User: How does a binder grip a site where greasy side chains lie among charges of both signs? The target is the cyanobacterial FdxN element excision controlling factor protein, and the binder is a nanobody.

Target: MDKLNLYRELIQKLLTARAKLRSKSDPVESQTIFDTTKDHYQLVHVGWKDSSTRIYGCVLHIDIKDGKIWVQHDGTEDAIADQLVSEGVPKQDIVIAYHAPHVRQYTEFAVG

Starting nanobody: QVKLEESGGGLVQAGGSLRLSCAASGSTDSISVMGWFRQAPGKEREFVADIWLKLGLPYYADSVKGRFTIYRDNYKNTVYLQMNSLKPEDTAVYYCNAVSLRLGEDYWGQGTQVTVSS

Modelled complex:
């Protein structure tokens, strides 16, 4: 199995599973937005929490770029990078892209 | 080192069912994904299904969705492919594959023949 195709599988399944964590009665929708051609993957919350509170925002944004998984945004309490590692993805194949480039060198994750 | 042994292939009429098994032995702790590929005569090897072992997350080729089911038993050393509603175009040698992303290695079984007659 091609490594990049396995990464595409894993990212889509993880974001889909996270979208399903919301209760069916929750008025705010979780939407997955996948571009498997250019390797952009998002989870977005959208809706009205109540009669006056608008919810719209990216929860997770992951790219595949230069043979690696780039975590562009993670607004969750359970870091998606740790979940990727737990599934067997080597830390050197993961870029924590929401950290400034000069601080990435102080982790076991990839700098770019 | 990981060794993979397939079983369960055979001859079946169209519309029938078969269950393939793949038993993994050796240093299996680092395996991330196990799955199945198939190769018909004169064609390239093509993906059929796989399962991410820790999460139990299956993935299927479009050509087999709804007809095939991949799952792992409680012993975690054996993966199964339940093949229902078989068609003549499913005729191929089916190969088990295991991938260690951490080690950058993948392993292949020797294959088991599935033949679907019309």
């Amino acid at each position: 199995m091609d490594k990049l195709n396995l990464y595409r599988e894993l990212i889509q399944k993880l974001l889909t599973a996270r979208a399903k964590l919301r209760s069916k009665s929750d008025p705010v929708e979780s939407q997955t937005i996948f571009d498997t051609t250019k390797d952009h993957y998002q989870l977005v919350h959208v809706g009205w929490k109540d009669s006056s509170t608008r919810i719209y925002g990216c929860v997770l944004h992951i790219d595949i770029k230069d043979g690696k998984i780039w975590v562009q945004h993670d607004g969750t309490e359970d870091a998606i990078a740790d979940q990727l590692v737990s599934e067997g993805v080597p830390k050197q194949d993961i870029v924590i892209a929401y950290h400034a480039p000069h601080v990435r060198q102080y982790t076991e994750f990839a700098v770019g | 080192q990981v060794k993979l042994e397939e079983s369960g292939g055979g001859l079946v009429q169209a519309g029938g069912s078969l269950r393939l098994s793949c038993a993994a032995s050796g240093s299996t702790d680092s395996i991330s994904v196990m799955g199945w590929f198939r190769q018909a005569p004169g064609k390239e090897r093509e993906f059929v299904a796989d399962i991410w072992l820790k999460l139990g997350l299956p993935y299927y080729a479009d050509s087999v969705k709804g007809r095939f089911t991949i799952y792992r038993d409680n012993y975690k050393n054996t993966v199964y492919l339940q093949m229902n509603s078989l068609k003549p175009e499913d005729t191929a040698v089916y190969y088990c594959n295991a991938v260690s992303l951490r080690l950058g290695e993948d392993y292949w079984g020797q294959g088991t023949q599935v033949t679907v007659s019309s």

Model: It has to cover nonpolar surface without stranding charged groups away from water. Here a target helix presents L6, Y7 and L10 alongside E9 and K13, flanked by the N-terminal M1 and the stretch from S86 to P90. Numbering is sequential along each chain, not by an antibody scheme. All structures and outcomes here are computed predictions, with no lab measurement behind them.

User: Binder N97, in CDR3, grazes target M1. Does N97R improve binding?

Model: Yes, a predicted improvement, so this mutant becomes the current lead. R97 only brushes target L6, and binder K54 leaves target S86, so the contacts don't explain the gain.

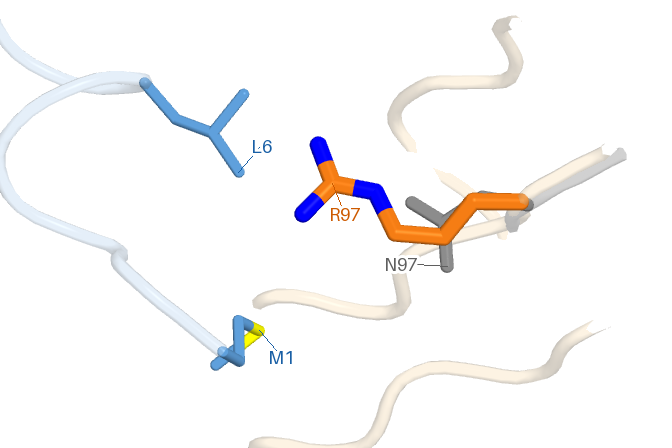
N97R near target M1 and L6, with the old side chain gray, the new one orange and target residues blue. Each close-up shows one of several predicted models, with close polar atoms joined by dashes; a bond that most other predictions lack is treated as absent in the text.

User: Binder L55, in CDR2, rests on target L14 and E87, and L101, in CDR3, on target Y7 and G88. Would ordering L55V with L101N give me a better binder?

Model: No, a far worse one, by prediction. The model cannot place it confidently. Shortening one leucine and making the other polar probably sacrifices nonpolar contact, though their effects can't be separated.

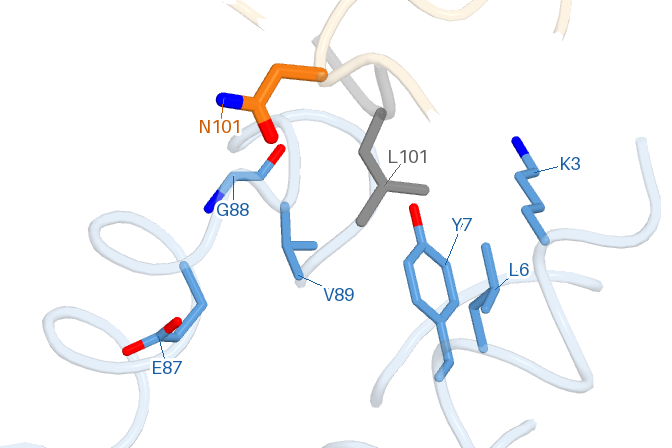
L101N, overlaid on the lead's pose, with target L6, Y7 and G88.

User: Binder P58 makes a backbone hydrogen bond to target K13, and D106 lies against target M1. Is P58E with D106E an improvement over the current lead?

Model: No, it's a predicted step backward. E106 still meets target M1 and binder Y59 gains target K13, but E58 holds no lasting contact. Losing proline's rigidity may matter, though either substitution could be responsible.

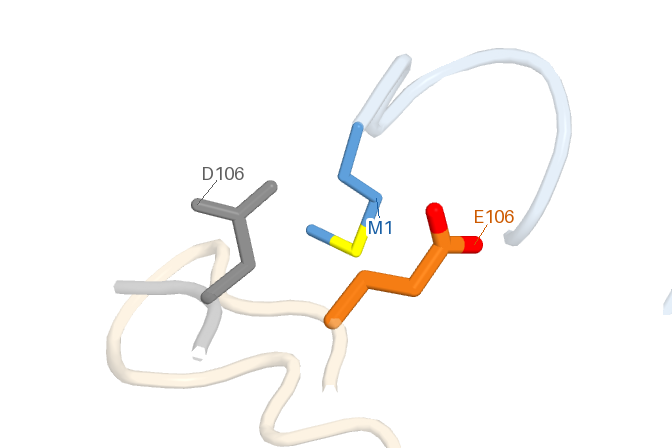
D106E beside target M1.

User: Binder D50, in CDR2, sits near the like charge of target E9. Rate D50Q: helps, hurts, or neutral?

Model: It hurts in the prediction. Q50 hydrogen-bonds to target E9, while binder W52 gains target E87 and K54 shifts from there to target S86. Relieving repulsion looks favorable, so these contacts leave the loss unexplained.

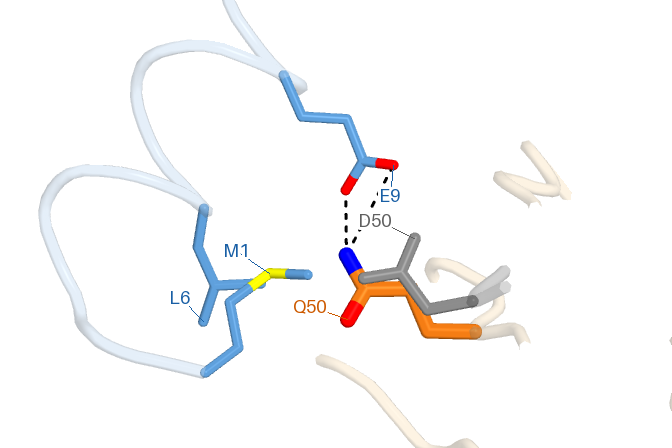
D50Q with target M1, L6 and E9.

User: Binder L55 touches target L14 and E87, and L57 touches target K13. What would you expect from L55I with L57V?

Model: Expect weaker binding, likely. V57 keeps target K13, but I55 reaches only target E87. Branching near the backbone may fit this loop poorly, at either position.

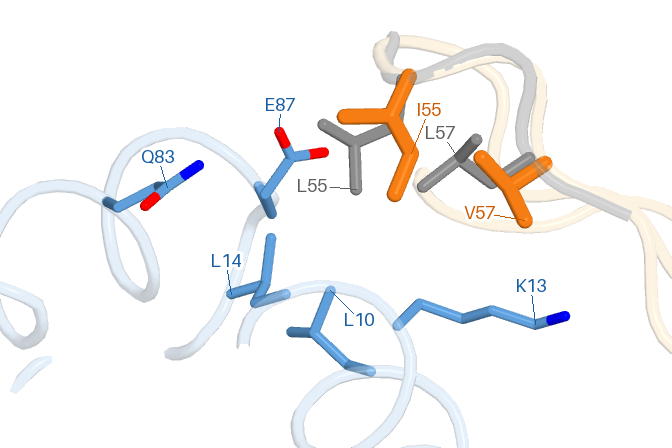
L55I and L57V with target K13, L14 and E87.

User: Binder D50 is still near target E9, and L57 against target K13. Should I prioritize D50Q with L57D?

Model: Yes, predicted binding rises, and both substitutions join the current lead. D57 forms a salt bridge with target K13, Q50 hydrogen-bonds to target E9 and touches target M1, and binder W52 gains target E9 and K13. Since D50Q alone hurts, L57D makes the difference, probably by pairing with the lysine's charge.

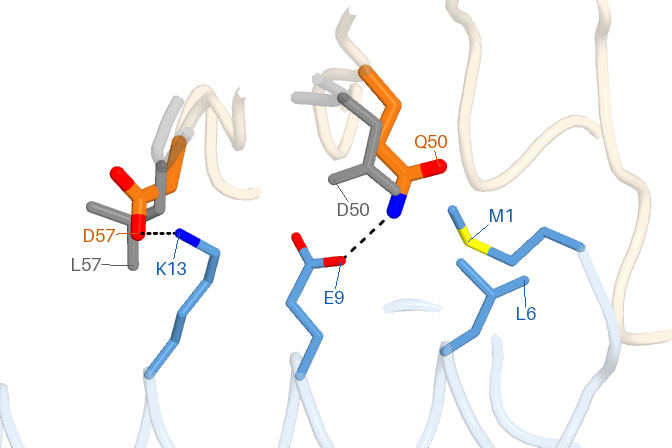
D50Q and L57D with target M1, E9 and K13.

User: Binder R102, in CDR3, skims target G88 and P90. Does R102L improve binding?

Model: No, predicted binding is neither better nor worse, and the lead stays. L102 settles against target P90 and makes a backbone-to-backbone hydrogen bond with target G88, without evident benefit.

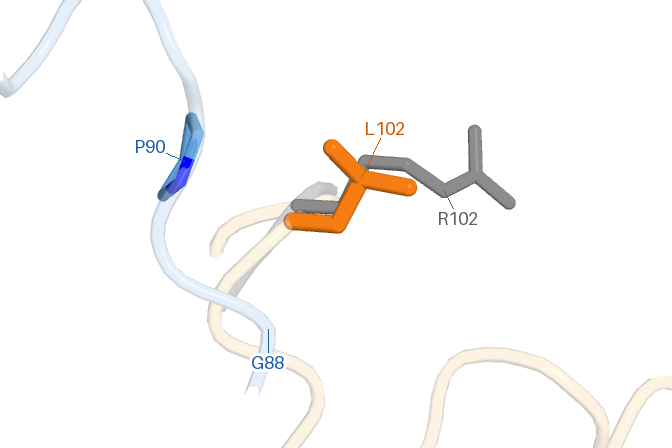
R102L with target G88 and P90.

User: Binder R97 now lies against target M1 and hydrogen-bonds to its backbone. Would R97H give me a better binder?

Model: No, a worse one is predicted. H97 keeps no consistent target contact, perhaps because it lacks arginine's reach.

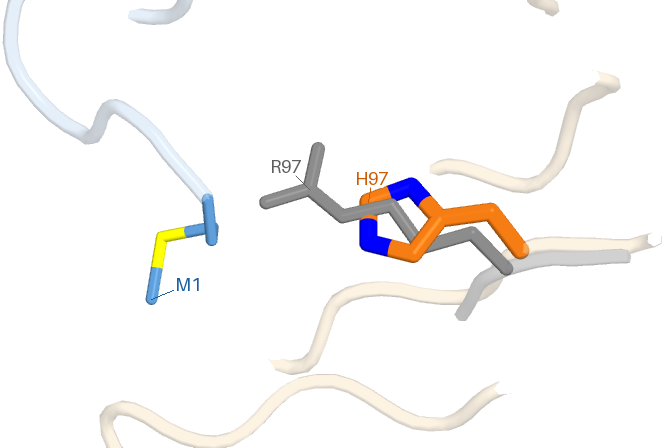
R97H near target M1.

User: Binder L55 contacts target K13 and E87, and L101 target Y7 and G88. Is L55K with L101W an improvement?

Model: No, it's a large predicted step backward. The nanobody docks differently: K55 meets target A79 and forms a salt bridge with target D82, while W101 grazes target Y98. The added charge, the bulk or both may disfavor the original pose.

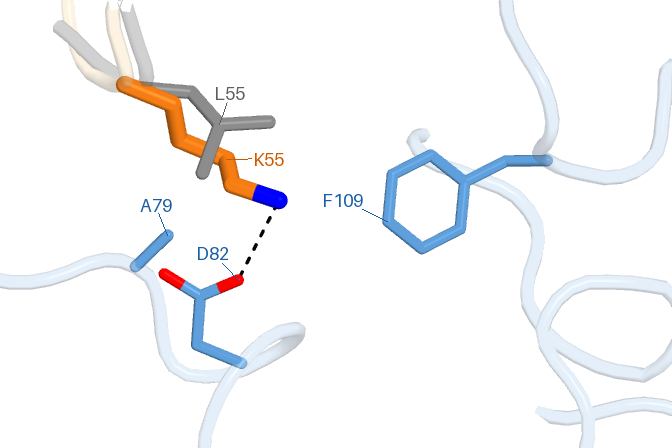
L55K with target A79, D82 and F109, the lead superimposed on the mutant.

User: Binder V99, in CDR3, sits on target L6, and L101 on target Y7 and G88. How do you rate V99F with L101F?

Model: It hurts badly in the prediction, and no reliable pose emerges. Both residues stay hydrophobic, so the trouble may be too little room for one or both rings.

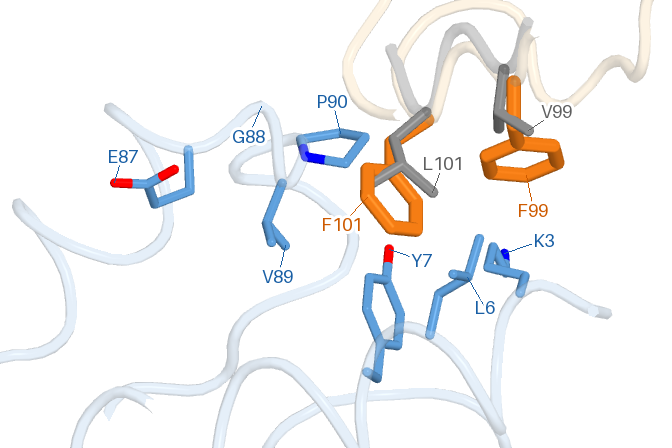
V99F and L101F with target L6, Y7 and G88.

User: Binder S32, in CDR1, lightly touches target E87 and G88. What would you expect from S32N?

Model: Expect roughly unchanged binding, so the lead stays. N32 makes the same faint contacts, suggesting room for another small polar residue.

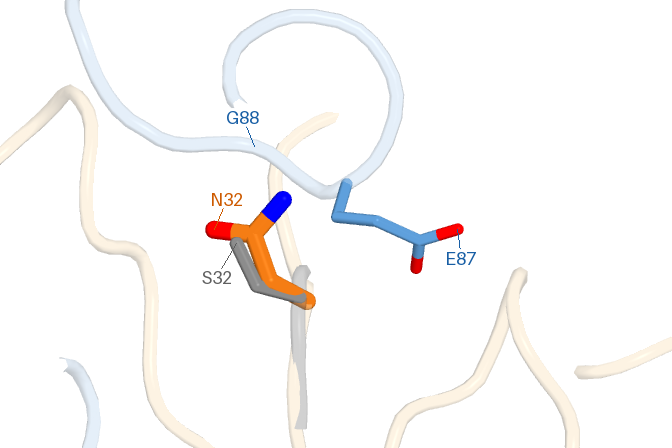
S32N with target E87 and G88.

User: Binder L55 rests on target K13 and E87, and V99 on target L6. Should I prioritize L55N with V99I?

Model: No, predicted binding falls sharply, with no trustworthy pose. Asparagine may forfeit leucine's packing, or isoleucine may crowd the helix; the pair doesn't reveal which.

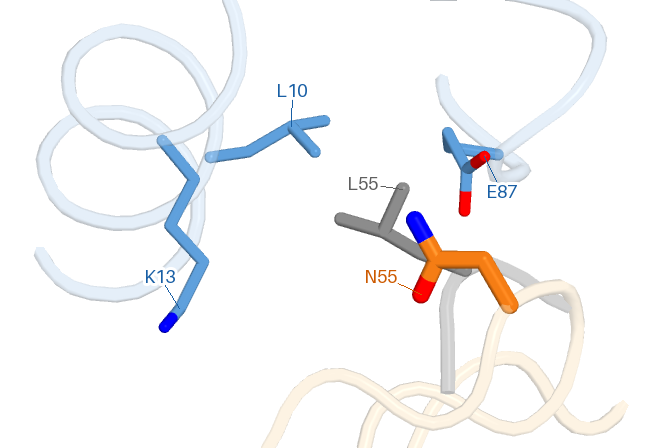
L55N, overlaid on the lead's pose, with target L10, K13 and E87.

User: Binder W52, in CDR2, covers target L6, E9, L10 and K13 and hydrogen-bonds to E9. V99 touches target L6. Does W52F with V99Y improve binding?

Model: No, a large regression is predicted. Both rings keep their packing partners, but target E9 loses its hydrogen bonds from binder positions 52 and 50, and binder L55 leaves target E87. Phenylalanine lacks tryptophan's NH donor, though tyrosine's bulk could also contribute.

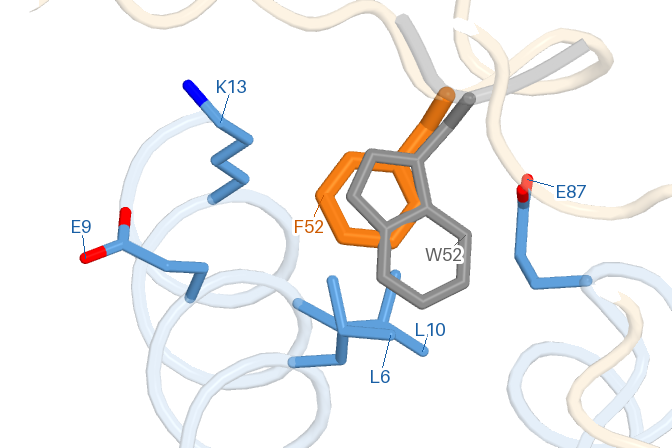
W52F with target L6, E9, L10 and K13.

User: Binder D57 pairs with target K13, and R97 bonds to the backbone of target M1. Would D57L with R97N give me a better binder?

Model: No, a far worse one in the model, which finds no convincing pose. Undoing both earlier gains together fits the idea that at least one is important.

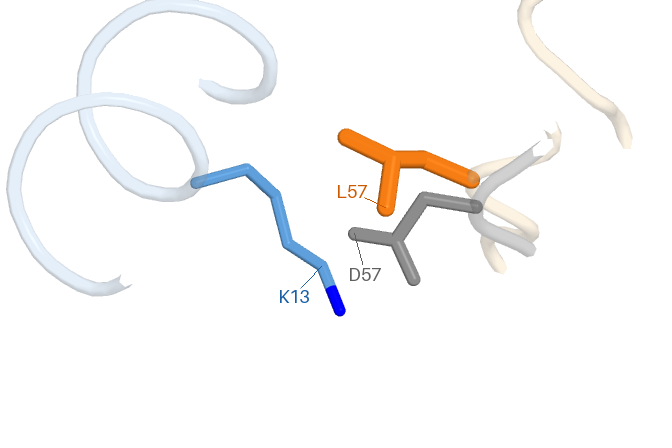
D57L beside target K13.

User: Binder D57 has that salt bridge, and D106 just brushes target M1. Is D57L with D106S an improvement?

Model: No, predicted binding drops far below the lead's. L57 touches target K13 without pairing with its charge, binder W52 loses that lysine, and S106 has no stable contact. The missing salt bridge is a likely cause, though S106 may share the blame.

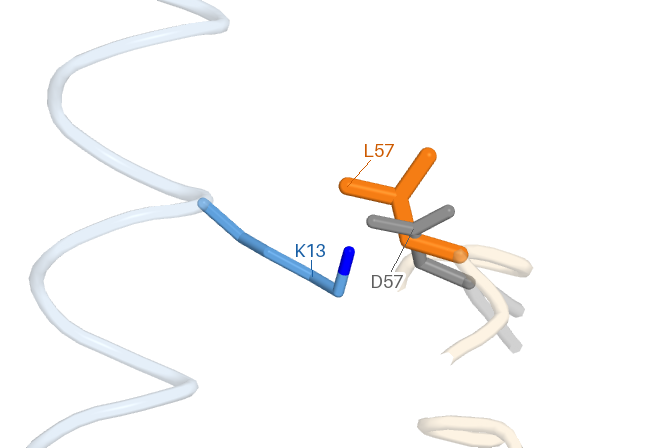
D57L with target K13.

User: Binder Y59, in CDR2, lies against target E9, and R102 skims target G88 and P90. How do you rate Y59D with R102L?

Model: It helps in the prediction, and both substitutions enter the current lead. D59 adds a second salt bridge to target K13, despite nearing the like charge of target E9, and L102 again engages target G88 and P90. Binder S32 and D106 gain hydrogen bonds to the target backbone, while W52 and P58 lose theirs to target E9 and K13. R102L alone is neutral, so Y59D probably drives the gain, although it is untested by itself.

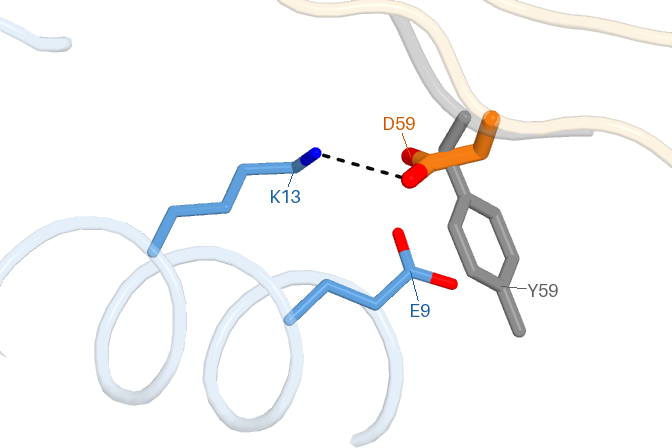
Y59D with target E9 and K13.

User: Binder S32 now hydrogen-bonds to the backbone of target E87. What would you expect from S32F?

Model: Expect much weaker binding. F32 touches target L6, L10, E87 and G88, but the hydrogen bond goes and binder L101 loses target L6. The ring may displace packing that fits better.

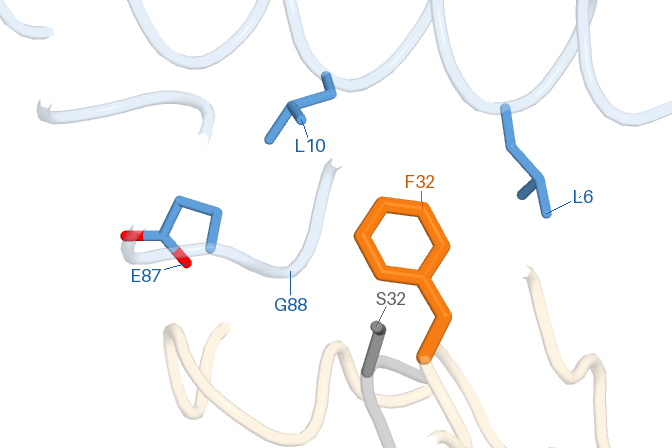
S32F with target L6, L10, E87 and G88.

User: Binder R97 now only grazes target M1 and D2. Should I prioritize R97K?

Model: No, predicted binding falls. K97 barely reaches target M1, and binder S32 and D106 lose their hydrogen bonds to the target backbone. Charge alone seems insufficient; arginine's longer, forked side chain may help organize its neighbors.

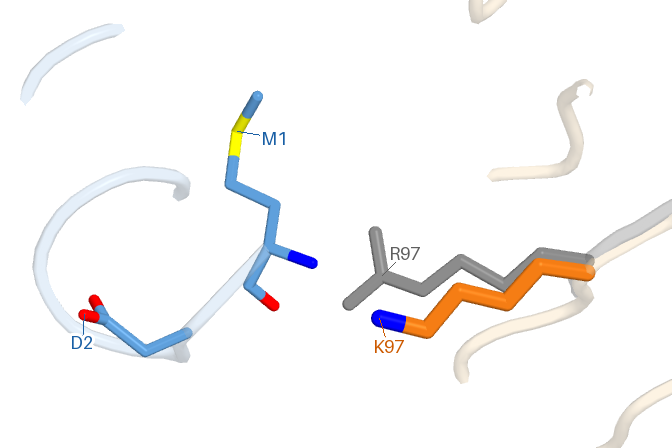
R97K near target M1 and D2.

User: Which design is best overall?

Model: The one carrying D50Q, L57D, Y59D, R97 in place of N97, and R102L. It is predicted to bind far better than the start, with a confidently modelled interface.

Final nanobody: QVKLEESGGGLVQAGGSLRLSCAASGSTDSISVMGWFRQAPGKEREFVAQIWLKLGDPDYADSVKGRFTIYRDNYKNTVYLQMNSLKPEDTAVYYCRAVSLLLGEDYWGQGTQVTVSS

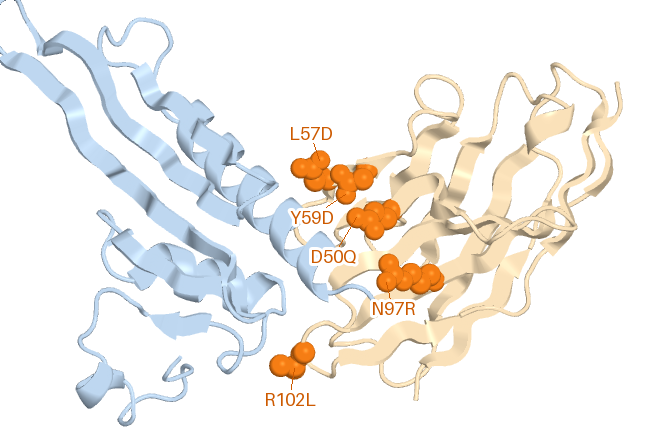
The final complex, with the target pale blue, the binder pale orange and side chains that differ from the start as orange spheres.

User: What does this target want from a binder?

Model: The predictions favor acidic residues at binder positions 57 and 59, paired with target K13, beside a nonpolar core. That core has binder W52 over target L6 and L10, L55 on target L14, V99 on target M1 and L6, and L101 on target L6 and Y7. Every mutant altering it fares worse, though always with two substitutions, so individual requirements remain uncertain.

Around the core, they favor arginine at binder position 97 and a small polar residue at 32. Binder Q50 bonds to target E9 but has no demonstrated benefit alone, and position 102 accepts arginine or leucine. They argue against aromatic bulk at 32 and probably at 99 and 101, against replacing the core leucines, and against counting an extra contact as a gain in itself.